The target is a putative pterin-4-alpha-carbinolamine dehydratase from Actinomycetota: MAWTKDGETLRRSIEAPDFPTAILIVDRVAEEAEKMNHHPDIDIRWRTLHFALTTHDAGGLTDLDYRLAERIDEIARSHGA

The starting binder is a nanobody: EVQLVESGGGVVQPGGSLRLSCAASGFTVNDYIMSWVRQAPGKGPEWVSSITPGRGLLLYADSVKGRFTISRDNSKNTLYLQMNSLRPEDTALYYCARDIIKNGLVIFDYSSQGTLVTVSS

Backbone model:
Amino acid sequence: MAWTKDGETLRRSIEAPDFPTAILIVDRVAEEAEKMNHHPDIDIRWRTLHFALTTHDAGGLTDLDYRLAERIDEIARSHGA
Amino acid sequence: EVQLVESGGGVVQPGGSLRLSCAASGFTVNDYIMSWVRQAPGKGPEWVSSITPGRGLLLYADSVKGRFTISRDNSKNTLYLQMNSLRPEDTALYYCARDIIKNGLVIFDYSSQGTLVTVSS
């Protein structure tokens, strides 16, 4: 599914090929989030990942939200999702 | 001077297709988040789709996913919206917008006047 903008939140759902791959994607996203000091909400439902991005202390979307969304897509694609 | 000029609106039957264009001058579209927004009669603005700089992350409202495609031609400095499988509820004034970062937030700073799309039998 493509990313959507829901008010001041970017959302996407990603289905991984299997549960271990879903966890690898989460770990890679976590590494990127730490580098950026900007973190997503992550909900893991078996092999489906739901991401939500916003910048709470700015009260809305910032460039960091869009940059992290792009990185999440790149990471997912590199793991077959 | 920043300008956004859109075209391609018109009257189309349900299930039909239209392609909207938004030609930009005064700035490079690939340097900004560019968006399509629509406003149906008597309603507030509804965000439709966005494309980000560079490789271009694509974002879509749930109401248009799978039917609309945003794209950009950097050589023509032009933003596009391909609208397929049009429905009567897609009837609206469609305009394109440029986002900027202001006070840390991503906000619209310029928009076009709009082109009317009417989907009716």

The site comprises the target's N-terminal segment with nearby Leu10, its loop from Ala58 to Thr62, and a helix face running from Asp63 through Tyr66 to Glu74. Every substitution is in the nanobody, and numbering is sequential along each chain, with no antibody scheme. Nothing here is measured: structures and outcomes alike are computed predictions.

## Step 1: positions 55, 104 and 107

Changing arginine 55 to threonine, glycine 104 to leucine and isoleucine 107 to leucine ranks far worse than the start, our first baseline. Arg55 forms a salt bridge with target Glu74, Gly104 grazes the target loop, and Ile107 has no lasting contact. The variant has no reliable placement, so the blame cannot be divided.

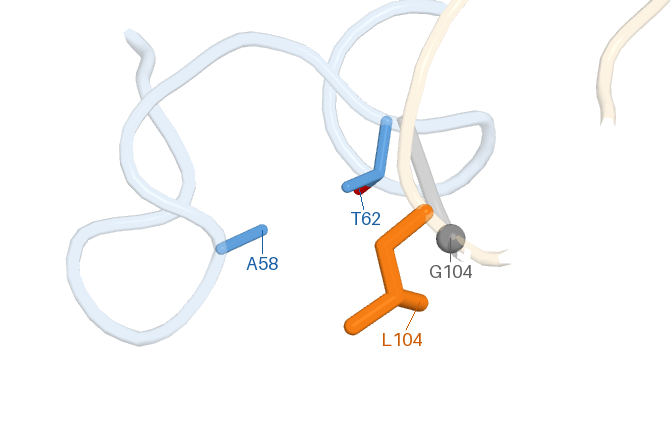
Glycine 104 to leucine near target Ala58 and Thr62, with old in gray, new in orange and target residues in blue. Here and below, any dashes link polar atoms that lie close in one sampled model; only those that persist from model to model count as bonds in the text.

## Step 2: positions 104 and 106

Glycine 104 to methionine with valine 106 to histidine gives a much poorer predicted binder. Val106 makes a backbone hydrogen bond with target Leu61 and rests against Leu61, Thr62 and Tyr66. A larger, polar ring may not fit there, though the binding mode is unresolved and methionine could also contribute.

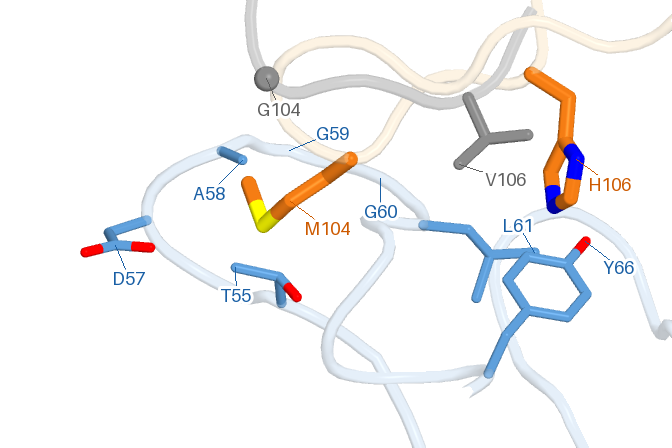
Glycine 104 to methionine and valine 106 to histidine, overlaid on the baseline pose near target Gly60, Leu61 and Tyr66.

## Step 3: positions 55 and 59

With arginine 55 to glycine and leucine 59 to phenylalanine, the design badly underperforms in silico and finds no convincing position. Leu59 sits among target Trp3, Leu10 and Tyr66, where phenylalanine may be too bulky. Glycine also removes the charge that pairs with target Glu74.

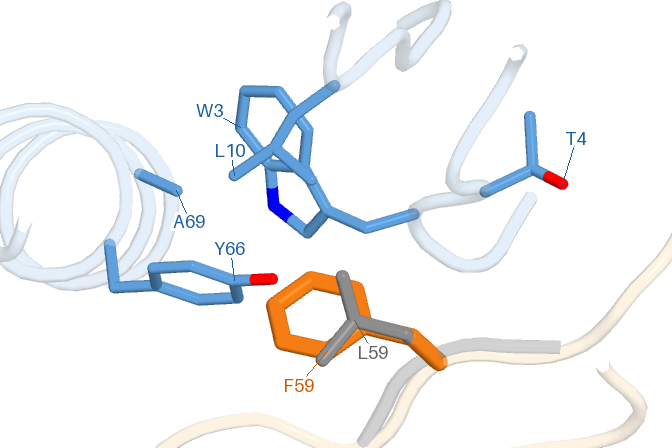
Leucine 59 to phenylalanine, overlaid on the baseline pose among target Trp3, Leu10 and Tyr66.

## Step 4: position 101

Isoleucine 101 to valine ranks about the same, so the baseline stands. Contact with target Asp63 becomes marginal, suggesting that isoleucine's extra carbon contributes little.

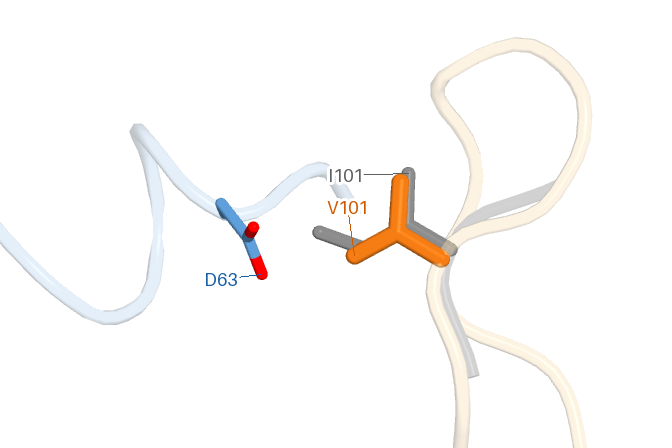
Isoleucine 101 to valine beside target Asp63.

## Step 5: positions 104 and 106

Glycine 104 to threonine plus valine 106 to glycine is far inferior by the score, and the complex becomes uncertain. Glycine removes the side chain lying against target Tyr66 and may loosen the backbone pairing with target Leu61. Threonine could separately crowd the target loop.

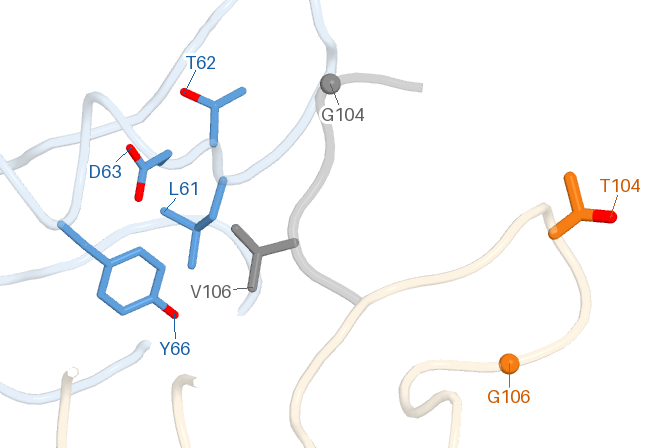
Valine 106 to glycine and glycine 104 to threonine, overlaid on the baseline pose near target Leu61, Thr62 and Tyr66.

## Step 6: position 52

Threonine 52 to isoleucine ranks far worse, leaving no dependable binding mode. Thr52 only brushes target Tyr66, so its contacts hardly explain the loss. Perhaps space is tight, or the hydroxyl matters.

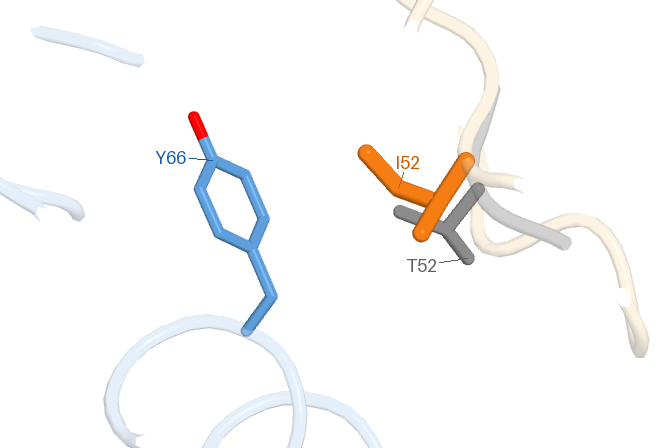
Threonine 52 to isoleucine beside target Tyr66.

## Step 7: positions 55 and 101

Arginine 55 to lysine with isoleucine 101 to valine outperforms the baseline in silico, and both are carried forward. Lysine keeps the salt bridge to target Glu74 without arginine's close approach to the positive target Arg77, and binder Thr52 now settles against target Tyr66. Since valine alone is neutral in step 4, lysine probably supplies the gain by easing repulsion.

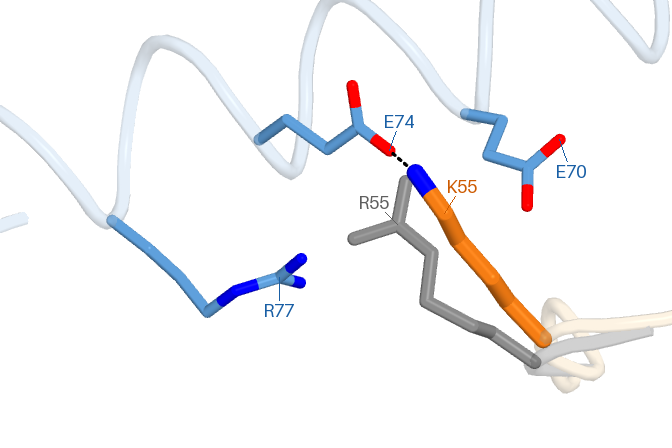
Arginine 55 to lysine near target Glu70, Glu74 and Arg77.

## Step 8: position 54

Glycine 54 to lysine leaves the ranking essentially unchanged and is not adopted. Neither residue engages the target consistently.

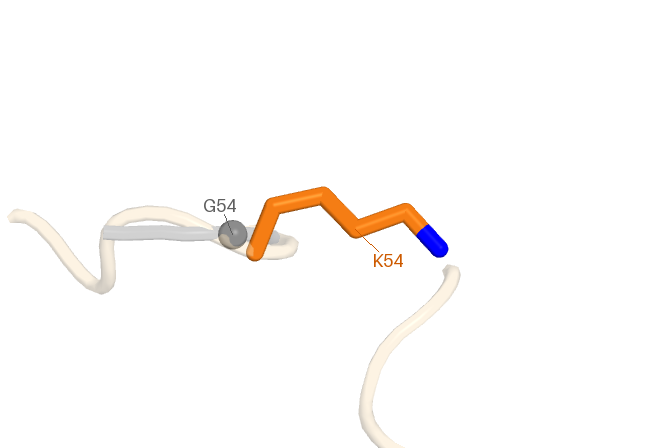
Glycine 54 to lysine, with no target residue close enough to draw.

## Step 9: positions 57 and 58

Leucine 57 to valine and leucine 58 to asparagine make a far poorer predicted binder, with no trustworthy placement. Leu57 lies on target Trp3 and Ala69, while Leu58 only skims target Ala2 and Trp3. Valine may be too short for that hydrophobic patch, but its effect is not isolated.

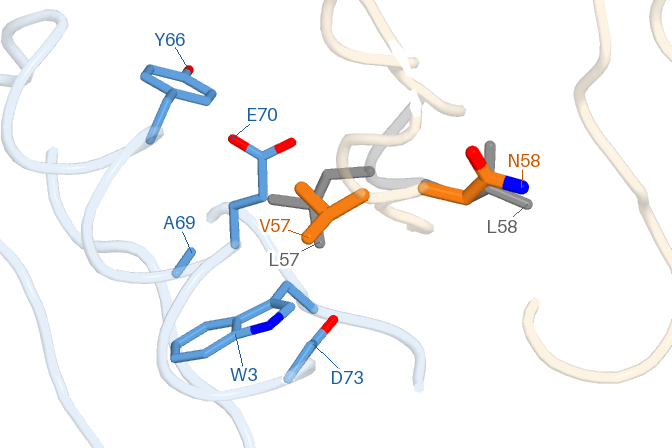
Leucine 57 to valine and leucine 58 to asparagine near target Trp3, Tyr66 and Ala69.

## Step 10: position 33

Isoleucine 33 to phenylalanine heavily underperforms in silico. Ile33 presses against target Tyr66, as do binder Thr52, Leu59 and Val106. The variant cannot be placed with confidence, plausibly because a rigid ring overfills this cluster.

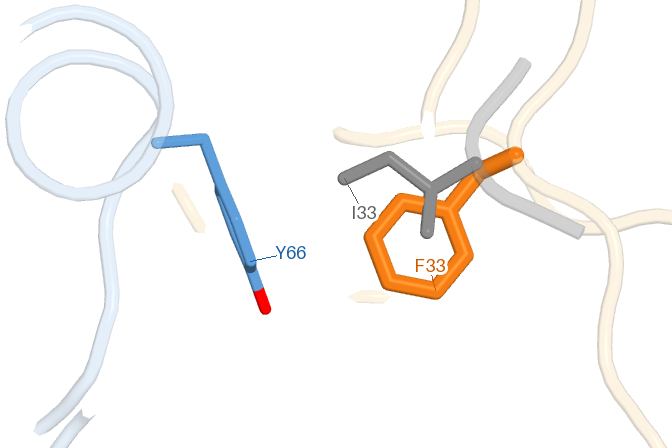
Isoleucine 33 to phenylalanine beside target Tyr66.

## Step 11: positions 55, 57 and 59

Together, lysine 55 to tyrosine, leucine 57 to isoleucine and leucine 59 to serine rank far worse. They remove the charge facing target Glu74, reshape the side chain on target Ala69, and put a small polar group where leucine covers target Trp3, Leu10 and Tyr66. With the new geometry unresolved, any could be responsible.

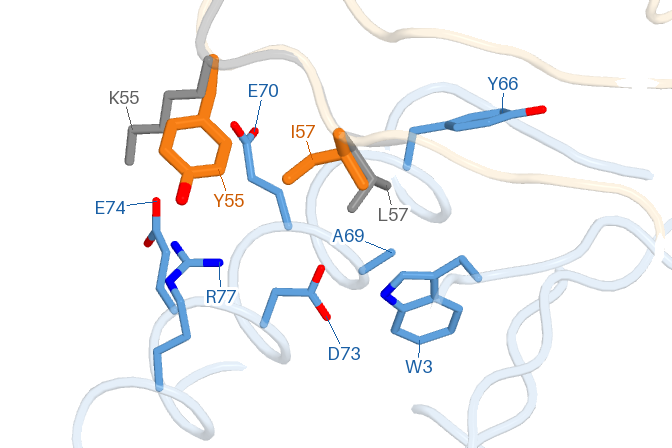
Leucine 57 to isoleucine and lysine 55 to tyrosine, overlaid on the baseline pose near target Trp3, Ala69 and Glu74.

## Step 12: positions 52 and 55

Threonine 52 to serine with lysine 55 to glutamate is inferior by the score. Ser52 gives up the packing against target Tyr66 and only grazes target Glu70. Glu55 loses the salt bridge and finds no other partner, as expected for an acid facing an acidic patch. Both losses may count.

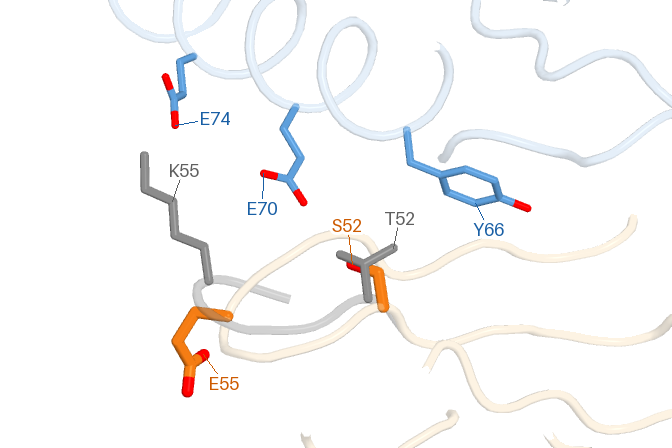
Lysine 55 to glutamate and threonine 52 to serine near target Tyr66, Glu70 and Glu74.

## Step 13: position 104

Glycine 104 to histidine yields a poorer predicted binder. Glycine lightly touches target Leu61 and Thr62, and histidine adds only a glancing contact with target Asp63. This lone substitution suggests that the position favors glycine's small size or backbone freedom.

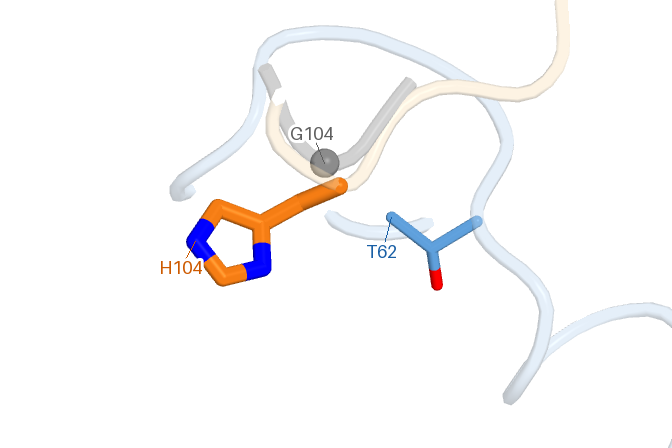
Glycine 104 to histidine beside target Thr62.

## Step 14: positions 55, 57 and 104

The combination of lysine 55 to glutamine, leucine 57 to histidine and glycine 104 to lysine ranks far worse, and no clear complex emerges. Glutamine cannot form the salt bridge to target Glu74, histidine brings polarity to target Trp3 and Ala69, and lysine adds bulk beside the target loop. Each is a plausible cause.

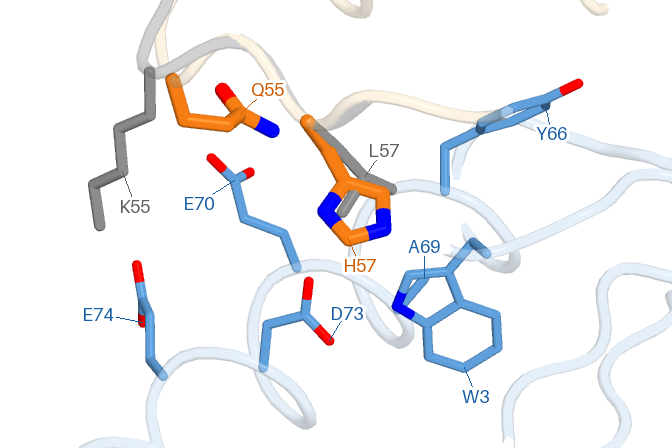
Leucine 57 to histidine and lysine 55 to glutamine, overlaid on the baseline pose near target Trp3, Ala69 and Glu74.

## Step 15: position 108

Phenylalanine 108 to glutamate is superior by the score and joins the baseline. Neither side chain holds a contact with the target, so the contacts do not explain the gain.

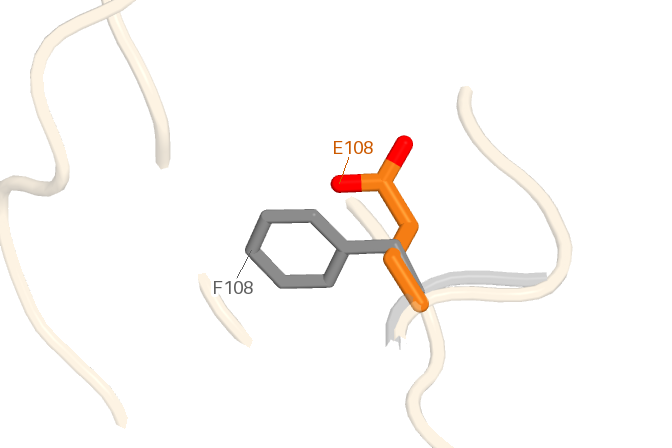
Phenylalanine 108 to glutamate, with no target residue close enough to draw.

## Step 16: positions 57, 101 and 105

Leucine 57 to aspartate, valine 101 to isoleucine and leucine 105 to tyrosine severely underperform in silico, leaving the placement uncertain. In this baseline Leu57 touches target Trp3, Ala69, Glu70 and Asp73, so aspartate would likely trade packing for repulsion. Tyrosine may be too large where Leu105 meets target Ala58 and Gly60. Step 4 makes the reversion at 101 the least likely cause.

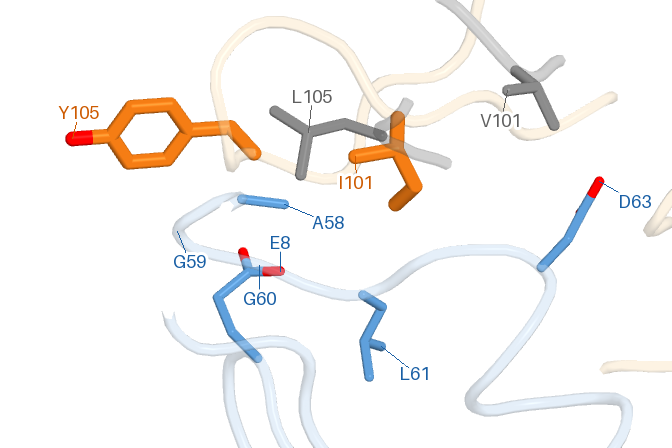
Leucine 105 to tyrosine and valine 101 to isoleucine, overlaid on the baseline pose near target Ala58, Gly60 and Asp63.

## Step 17: positions 104 and 105

Glycine 104 to isoleucine with leucine 105 to tyrosine is a much poorer predicted binder. The original pair lies along the target from Ala58 to Asp63, and the variant has no well-defined pose. Enlarging both may block the close approach that lets binder Val106 pair with the target backbone.

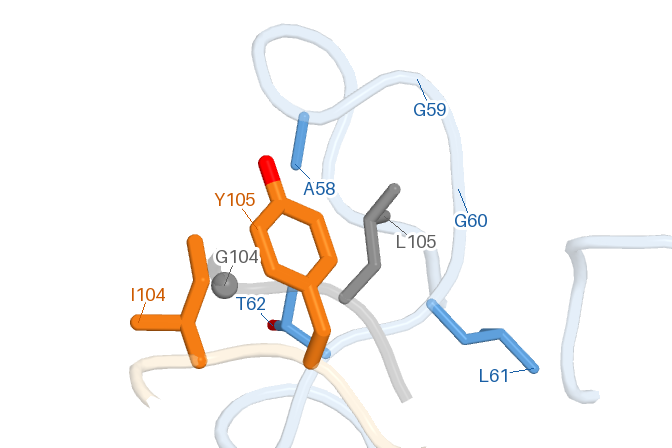
Leucine 105 to tyrosine and glycine 104 to isoleucine along target Ala58 to Thr62.

## Step 18: positions 53, 54 and 107

Proline 53 to glycine, glycine 54 to lysine and isoleucine 107 to leucine rank better, and all are kept. None of these positions contacts the target steadily before or after, but binder Thr52 gains a hydrogen bond to target Glu70. Replacing the adjacent proline may let that loop adjust, although no single substitution can be credited.

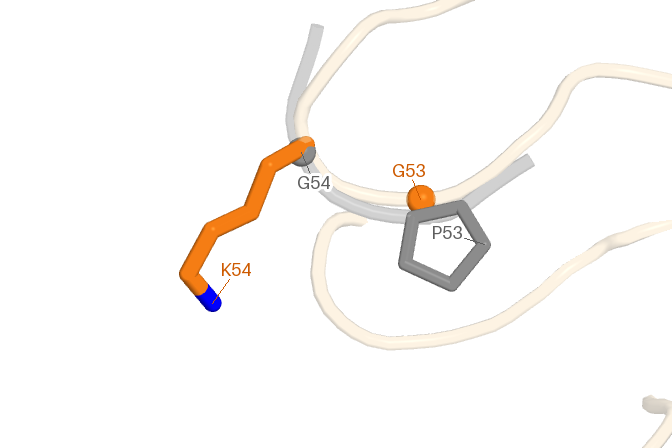
Proline 53 to glycine and glycine 54 to lysine, with no target residue close enough to draw.

## The resulting design

The best design comes from step 18, carries Gly53, Lys54, Lys55, Val101, Leu107 and Glu108, and ranks far better than the start, with a confidently predicted interface: EVQLVESGGGVVQPGGSLRLSCAASGFTVNDYIMSWVRQAPGKGPEWVSSITGKKGLLLYADSVKGRFTISRDNSKNTLYLQMNSLRPEDTALYYCARDIVKNGLVLEDYSSQGTLVTVSS

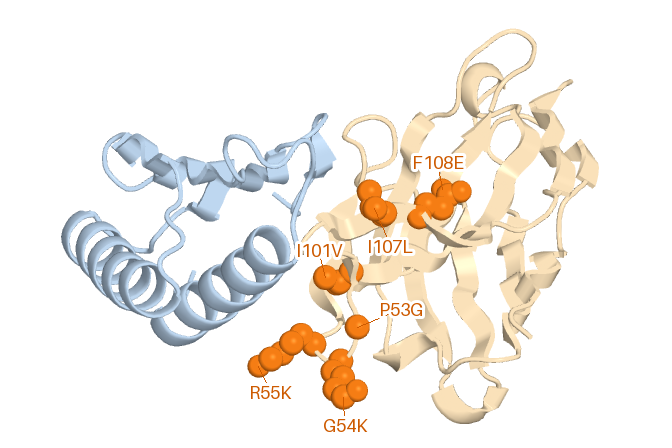
The final complex, with the target pale blue, the binder pale orange and side chains that differ from the start as orange spheres.

## What this target wants

The predictions favor medium-sized aliphatic side chains around target Trp3 and Tyr66, supplied by binder Ile33, Leu57, Leu59 and Val106. Backbone hydrogen bonds flank this core, joining binder Tyr60 to target Trp3, binder Val106 to target Leu61 and binder Gly104 to target Asp63. Binder Trp47 and Lys65 also hold the target's N-terminal segment, though neither is varied.

Against the acidic helix, the predictions prefer lysine at binder position 55, which reaches target Glu74 while avoiding target Arg77, and threonine at 52 for its hydrogen bond to target Glu70. Beside the target loop they favor binder Gly104 and Leu105, while position 101 accepts valine or isoleucine.

Single substitutions argue against added bulk at binder positions 33, 52 and 104. Combined substitutions, less conclusively, argue against losing the positive charge at 55 or changing the size, shape or polarity of 57, 59, 105 and 106.